# Side-chain replacements in a minibinder against Endonuclease III

Target, Endonuclease III: MVTHSEIDKVLRILVQTQGTSTMLGRMGKKYAPFKVLISTIMSARAKDEVTEVLAGRLFERYPDAKALARAKQKDVIRIIRSIGFYNAKSKNVINASKMLLERFNGKVPDTLEQLIELPGVGRKVANCVLVYSFGKDAIPVDTHVHRISNRLGWVRTKTPEKTEEALTKLVPKKHWQVVNDTLVAHGKTICTPGTPKCSQCPVFEFCGRKGVKKWK

Starting minibinder: MLSRERLEAIISELRSILERVASGGGLSSDEISEIFKRLDEIFDSVSRSAMELGEEVEFEEDIEQLQETIFAMIAEADEMLWAIDINQED

Here is the predicted structure of the unmutated complex.
């Protein structure tokens, strides 16, 4: 069983080697929660640099929920087409904006339970908004966080949702807000899907390599 | 900008990828890595082509439909491949 001391060491090393600045972290410091929410919906399976550019263009034309709720889907698509999955994303940002007006007085809600009611908002998106807009203690878990926490041997879970549950019980709360940033960066560069690059891994000595049959 | 013919060829390639991934646990870790890389390359190529159409340029609806089909097929392949990668046994 992994110890809190080992978790602390791994996360500190990954912060030092991978960095911690993310698009959503920067946006949370700069923008009101509405723009963070919309950007987070757009960011699903998209490159951060593309998302950042296209969200900026979207907000030039639709700066708030009232404006975006009234948008025609084809007009939103014209702005965000290169983001990928643009039919679903355009529909979701419009309908999320409508729901904010209809049910939340035009404000982005600050609880997990309320956020997941919004179109295009699952647990990962909701936890990102909670962390980056509201400074709340949550652990966003995507496929990178899920894969790496299982490979490290920190958890033995089949879904990101179960991984979120296990990590909130395991990881000291002081680290919750950086878990996503560090493990996503690590997963994109070193602890990649398929065959990871364990020979370059700065936390090799702390890793159980569970489920890793071959590594480079 | 990608032509209709190239978009249709991409769809054919994605169909083949989906069939390989649907076969399940016959994929090696190197094959999983290669498929993820190829899906990313396809995503980038189609996204650049969609960006070249621009927000101001009217586009043919069947080209839009082909691009939308490609993105949906990538999403399906990604989901299946992530499930396979996560569930590999020691």
């Amino acid at each position: 069983m992994v110890t809190h001391s080992e978790i602390d060491k791994v996360l500190r090393i990954l912060v030092q080697t991978q960095g911690t600045s993310t698009m959503l972290g920067r946006m949370g410091k700069k923008y009101a929660p509405f723009k963070v929410l919309i950007s987070t919906i757009m960011s699903a399976r998209a490159k951060d640099e593309v998302t950042e550019v296209l969200a900026g263009r979207l907000f030039e034309r639709y700066p708030d929920a009232k404006a975006l709720a009234r948008a025609k889907q084809k007009d939103v698509i014209r702005i965000i087409r290169s983001i990928g999955f643009y039919n679903a994303k355009s529909k979701n940002v419009i309908n999320a904006s409508k729901m904010l007006l209809e049910r939340f007085n035009g404000k982005v809600p600050d609880t997990l339970e309320q956020l997941i009611e919004l179109p295009g908002v699952g647990r990962k998106v909701a936890n990102c908004v909670l962390v980056y807009s509201f400074g709340k203690d949550a652990i966003p878990v995507d496929t990178h966080v899920h894969r790496i926490s299982n490979r490290l041997g920190w958890v033995r879970t089949k879904t990101p949702e179960k991984t979120e549950e296990a990590l909130t019980k395991l990881v000291p709360k002081k680290h919750w807000q950086v878990v996503n940033d560090t493990l996503v960066a690590h997963g994109k560069t070193i602890c990649t899907p398929g065959t990871p690059k364990c020979s370059q891994c700065p936390v090799f000595e702390f890793c159980g390599r569970k489920g890793v049959k071959k590594w480079k | 900008m990608l032509s209709r013919e190239r978009l249709e060829a991409i769809i054919s390639e994605l169909r083949s990828i989906l069939e390989r991934v649907a076969s399940g646990g016959g994929l090696s870790s190197d094959e999983i890595s290669e498929i993820f890389k190829r899906l990313d390359e396809i995503f980038d190529s189609v996204s650049r082509s969609a960006m070249e159409l621009g927000e101001e340029v009217e586009f043919e609806e069947d080209i839009e439909q082909l691009q939308e089909t490609i993105f949906a097929m990538i999403a399906e392949a990604d989901e299946m491949l992530w499930a396979i990668d996560i569930n590999q046994e020691d």

All structures and binding outcomes here are computed predictions, and none has been measured.

1. How does Asp85→Glu look for binding, with the starting minibinder as the working design? Poor; predicted binding deteriorates. Asp85, in the binder's third helix, forms a salt bridge with target Arg151, rests against target Pro193 and hydrogen-bonds to the backbone of target Gly194. Glutamate keeps the charge but reaches one carbon farther, which may spoil that geometry. The variant cannot be placed reliably on the target, so its own contacts are unknown.

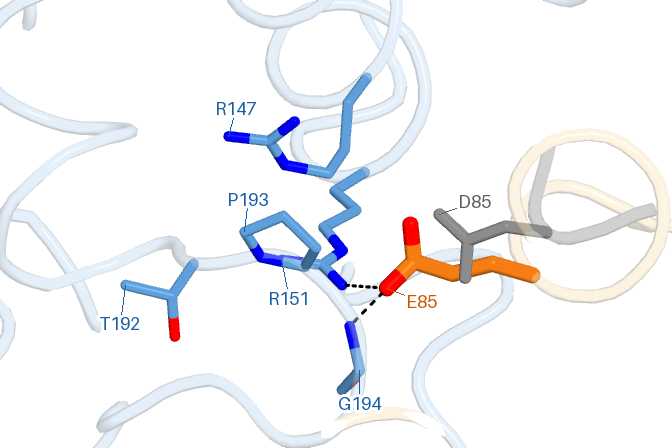
Asp85→Glu beside target Arg151, Pro193 and Gly194, with the old side chain gray, the new one orange and target residues blue. Throughout, dashed lines are the polar contacts of just the one model drawn; some don't hold up in repeat predictions, and the text doesn't count them.

2. Which better describes the Asp85→Ile variant: a stronger binder than the working design, or a weaker one? A far weaker one, by prediction. No dependable structure emerges, but a hydrocarbon side chain can supply neither the salt bridge to target Arg151 nor the hydrogen bond to target Gly194. That probably explains why isoleucine costs more than glutamate.

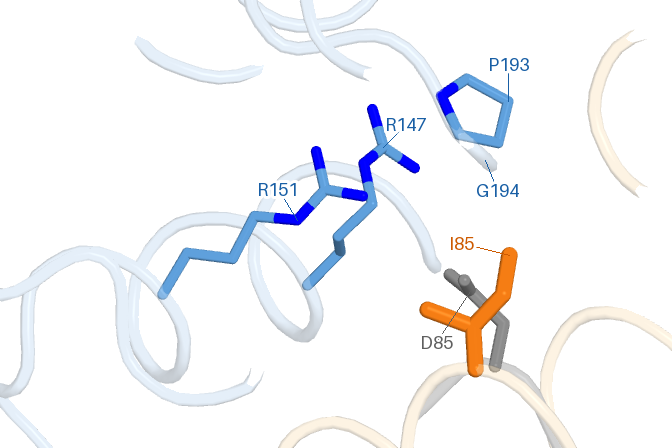
Asp85→Ile with target Arg147, Arg151, Pro193 and Gly194.

3. Does Asp30→Glu leave binding intact? No, it impairs predicted binding. In the binder's second helix, Asp30 hydrogen-bonds to target Thr195 through both backbone and side chain, and pairs with target Lys214. Glutamate's placement is uncertain, but a longer acid may struggle to satisfy both partners at once.

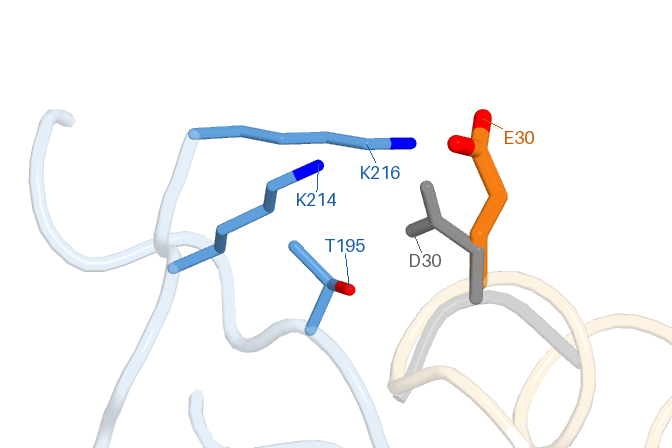
Asp30→Glu near target Thr195, Lys214 and Lys216.

4. How, does Asp85→His change binding? It sharply erodes modelled binding. The variant has no trustworthy bound structure. Histidine is bulky and usually neutral, so it is presumably a poor substitute for a compact acid facing target Arg151. The binder keeps Asp85.

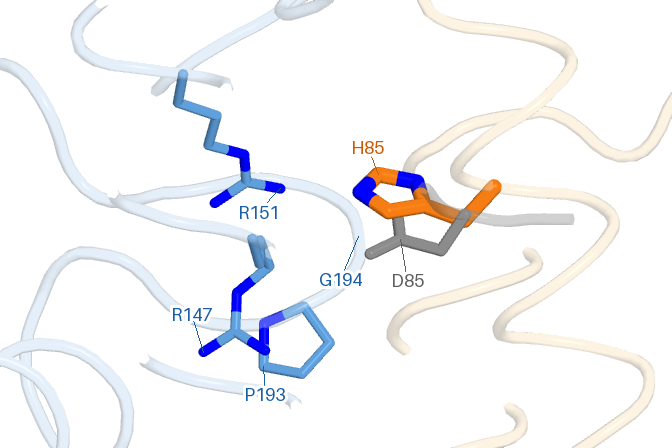
Asp85→His alongside target Arg147, Arg151, Pro193 and Gly194.

5. What effect do Ser47→Tyr and Glu89→Gln together have on affinity? Predicted affinity decreases greatly. Binder Ser47, in the second helix, sits against target Ser82 and hydrogen-bonds to its backbone. Binder Glu89, in the terminal loop, bonds to target Lys213 through its own backbone, which glutamine could also do. Tyrosine's bulk is therefore the likelier culprit, but the new contacts are unresolved and this variant cannot separate the replacements.

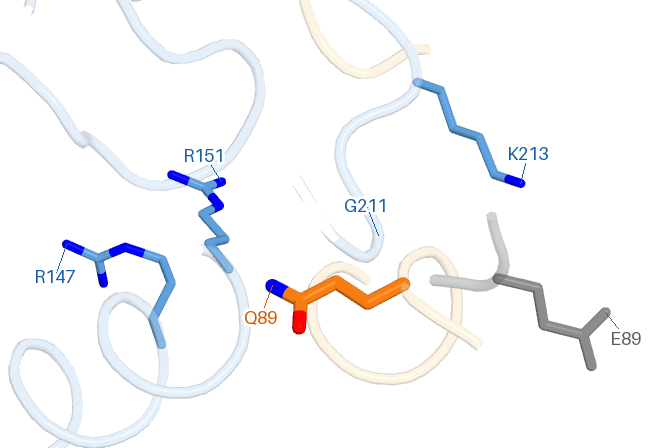
Glu89→Gln with target Arg147, Arg151, Gly211 and Lys213.

6. How does Phe71→Val look for binding? Very poor; computed binding deteriorates steeply. From the binder's third helix, Phe71 lies across target Gly84, Phe85 and Tyr86, where exposed backbone and aromatic rings suit a broad, flat partner. Valine is hydrophobic too but probably too short to cover the patch, although no reliable model shows where it sits.

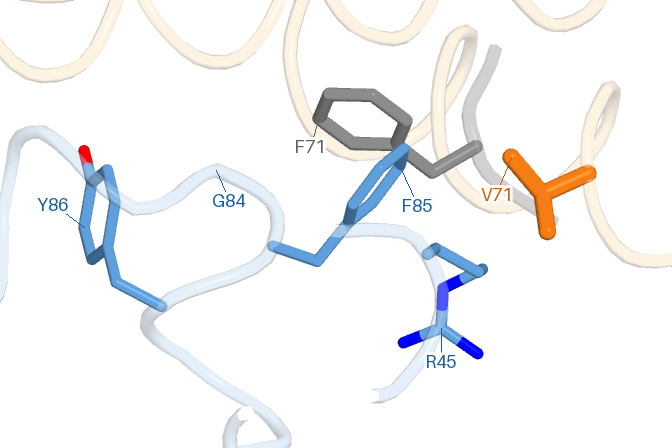
Phe71→Val beside target Arg45, Gly84, Phe85 and Tyr86.

7. Is the Phe71→Met variant a stronger binder than the working design, or a weaker one? A weaker one, the prediction says, though the loss is smaller than with valine. Its bound arrangement is also uncertain. Methionine's longer chain may cover part of the target's Gly84 to Tyr86 stretch without matching the flat face of a ring.

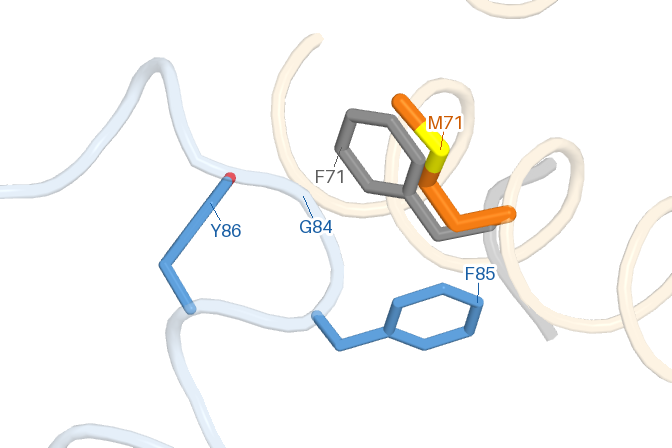
Phe71→Met with target Gly84, Phe85 and Tyr86.

8. Does Ser47→Met leave binding intact? No, it severely impairs predicted binding. Methionine lacks the hydroxyl that bonds to the backbone of target Ser82, and it needs more room. Without a dependable structure, crowding remains an inference, but a replacement at binder position 47 is evidently enough by itself to cause a large loss.

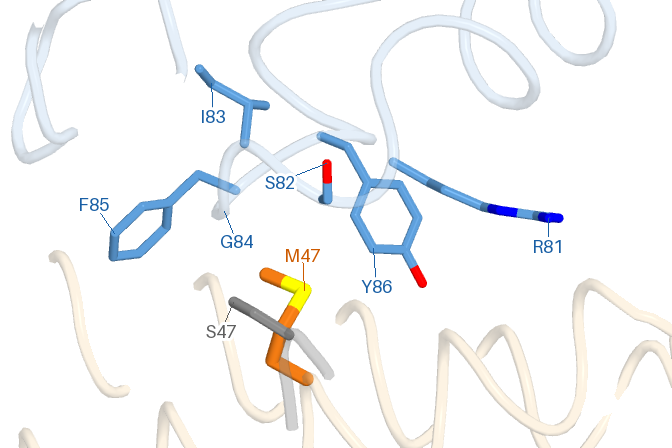
Ser47→Met and the target stretch from Arg81 to Tyr86.

9. How does Asn87→Ile change binding to the target? It erodes computed binding. Binder Asn87, late in the third helix, only grazes target Lys158, and the isoleucine variant cannot be positioned with confidence. So faint a contact does not explain the loss.

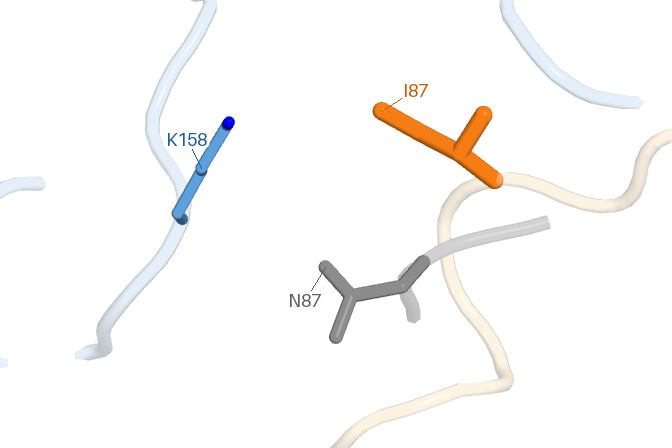
Asn87→Ile near target Lys158.

10. What do Phe71→Val and Asn87→Thr together do to affinity? Modelled affinity falls a long way. The binder gives up the ring covering target Gly84, Phe85 and Tyr86 and alters its marginal contact with target Lys158, leaving no reliable complex. Valine alone causes a large loss in variant 6, so it could account for this one, and threonine offers no evident rescue.

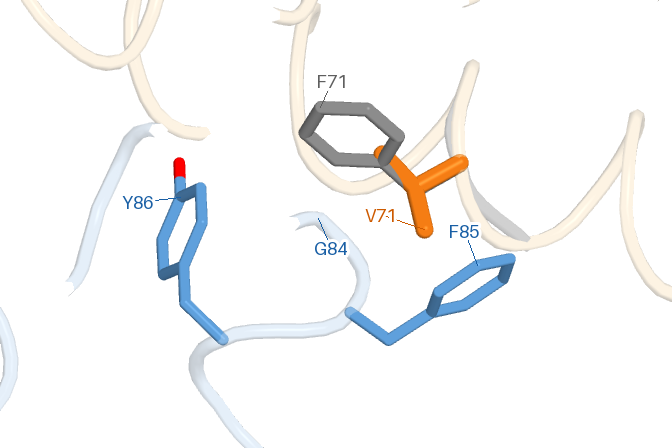
Phe71→Val, with the variant laid onto the working design's pose, beside target Gly84, Phe85 and Tyr86.

11. How does Ala50→Ile look for binding? Promising: predicted binding improves. Alanine, in the binder's second helix, touches target Arg81, while isoleucine reaches target Ser82 as well, plausibly filling spare room. Nearby, binder Met51 shifts from target Ser82 to target Val50, binder Glu55 meets target Ile79, and binder Glu58 forms a salt bridge with target Arg78. Binder Glu64 and Glu68 lose their respective contacts with target Tyr86 and Asn87. Ile50 joins the working design.

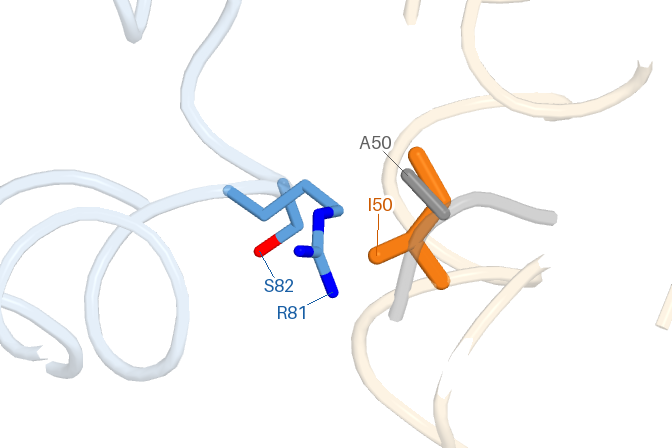
Ala50→Ile beside target Arg81 and Ser82.

12. Which better describes the variant with Phe43→Gln and Trp82→Ser: stronger than the working design, or weaker? Far stronger, by prediction. In the binder's second helix, glutamine lies against target Lys47 as phenylalanine does, and an amide may suit that charged neighbor better. In the third helix, binder Trp82 contacts target Thr143, Arg147 and Pro193, whereas serine only brushes Thr143. Binder Ile86 now reaches target Arg147, perhaps using the vacated space, and binder Gln67 bonds to the backbone of target Arg81, although salt bridges to target Arg45 and Arg81 disappear. Neither replacement can be credited alone, and both are carried forward.

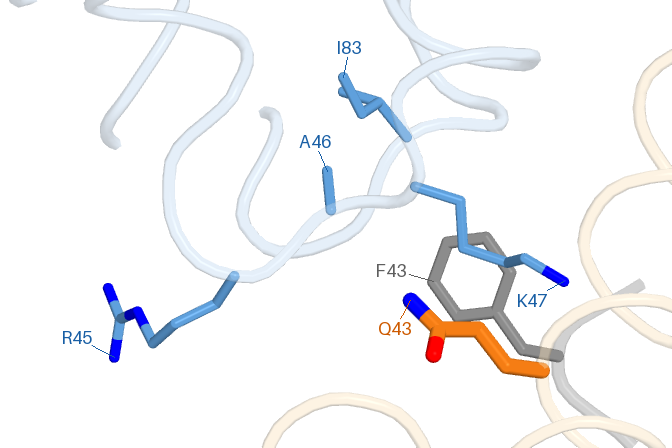
Phe43→Gln with target Arg45, Ala46, Lys47 and Ile83.

13. Does Ile50→Glu leave binding intact? No, it badly impairs modelled binding. Glutamate still touches target Ser82 and even hydrogen-bonds to its backbone, but it loses isoleucine's contact with target Arg81. Binder Gln67 also lets go of that arginine. An acid might seem a natural partner for arginine, yet nonpolar packing appears to matter more here.

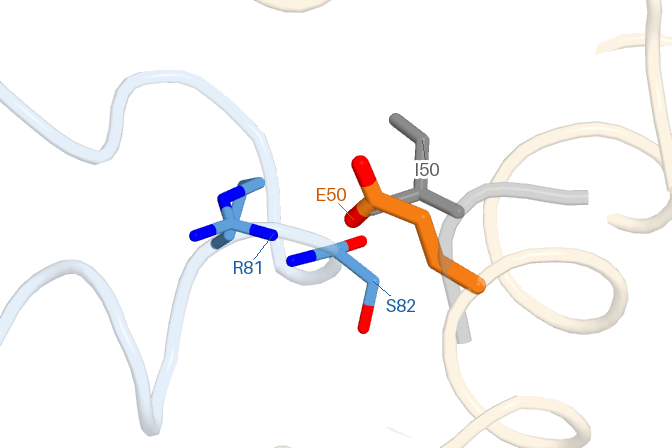
Ile50→Glu near target Arg81 and Ser82.

14. How does Ser82→Ala in the binder change binding? It leaves predicted binding about as is. Serine scarcely reaches target Thr143, and alanine makes no consistent target contact, so the hydroxyl seems to contribute little. The working design retains serine.

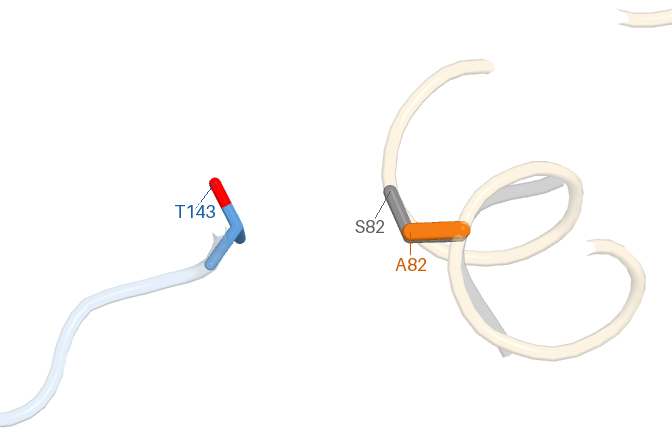
Binder Ser82→Ala beside target Thr143.

15. What is the effect of Ser47→Phe on affinity? Computed affinity drops sharply. The ring leans on target Ser82, but serine's hydrogen bond to that residue's backbone is gone. Binder Met51 and Glu55 also lose touch with target Val50 and Ile79, respectively. Together with the tyrosine and methionine variants, this suggests a tight spot that needs a small hydrogen-bonding side chain.

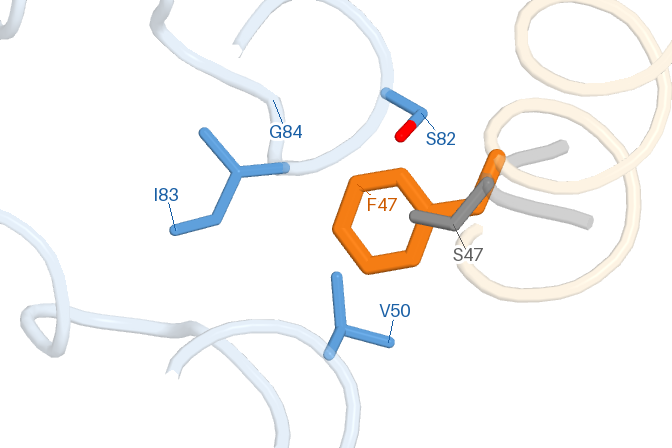
Ser47→Phe with target Val50, Ser82, Ile83 and Gly84.

16. How does Asp78→Lys look for binding? Promising: binding is predicted to improve. Asp78, in the binder's third helix, has no lasting target contact, and lysine merely skims target Lys47, so direct contact does not explain the gain. The effect may be indirect: binder Glu64 regains a salt bridge with target Arg81, and binder Glu68 meets target Gly84 and bonds to the backbone of target Tyr86. Meanwhile, binder Asp40 and Gln67 release target Lys47 and Arg81, respectively. Lys78 enters the working design.

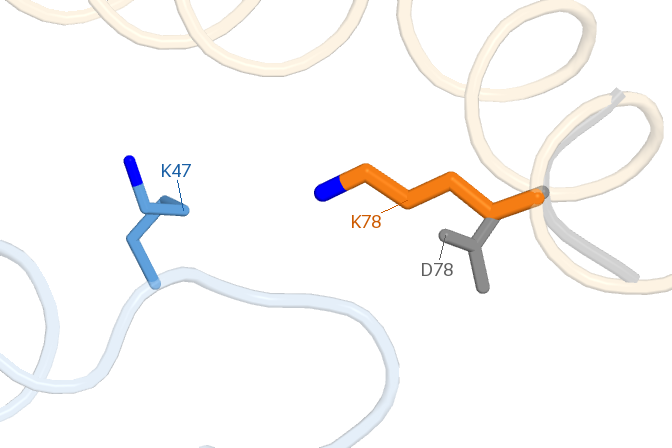
Asp78→Lys near target Lys47.

17. Is the Ile50→His variant a stronger binder than the working design, or a weaker one? A weaker one, as modelled. Isoleucine fits against target Arg81 and Ser82, while histidine hardly reaches Ser82. Contacts appear elsewhere, including with target Val50 and Val53, but binder Asp44 loses its salt bridge with target Lys47. As with glutamate, a polar group seems to fill this site less well, so Ile50 stays.

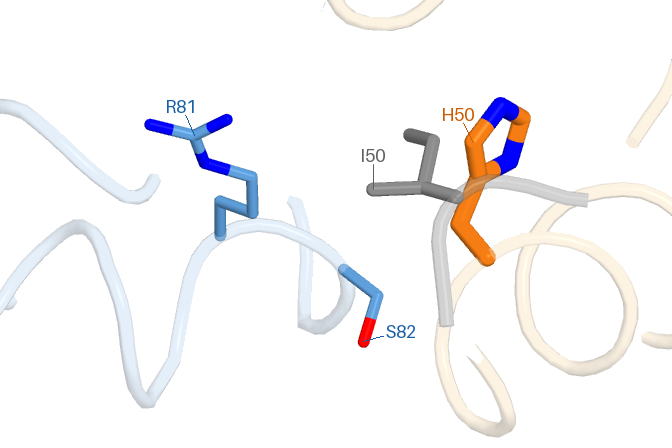
Ile50→His beside target Arg81 and Ser82.

The best design overall is variant 16, which carries Phe43→Gln, Ala50→Ile, Asp78→Lys and Trp82→Ser. Its interface is modelled with confidence, and it is predicted to bind far better than the starting minibinder.

Final sequence: MLSRERLEAIISELRSILERVASGGGLSSDEISEIFKRLDEIQDSVSRSIMELGEEVEFEEDIEQLQETIFAMIAEAKEMLSAIDINQED

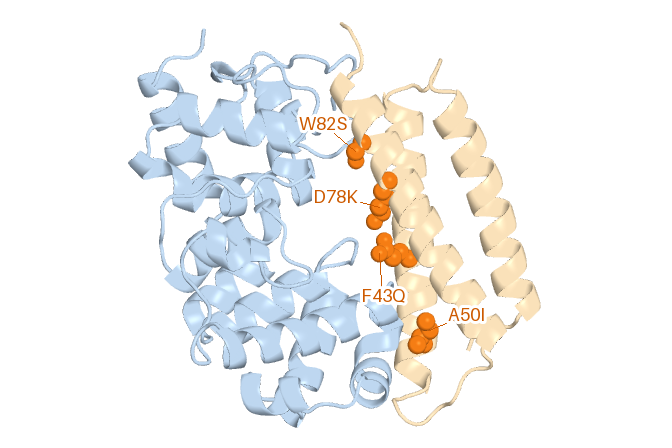
The whole final complex, with the target pale blue, the binder pale orange and the side chains that differ from the start as orange spheres.

Around target Arg151, Pro193 to Thr195 and Lys214, the predictions favor short acids at binder positions 30 and 85, each combining a salt bridge with hydrogen bonding. Along the target's Arg81 to Tyr86 stretch, they favor a small hydroxyl at binder position 47, a branched hydrophobic side chain at 50 and an aromatic ring at 71. They also favor binder Gln43 combined with a small residue at 82, and, for less clear reasons, lysine over aspartate at 78 and asparagine over isoleucine at 87.

The binder replacements to avoid, on these predictions, are those that lengthen either short acid, remove the charge at 85, add bulk at 47, put glutamate or histidine at 50, or trade the ring at 71 for a nonaromatic chain.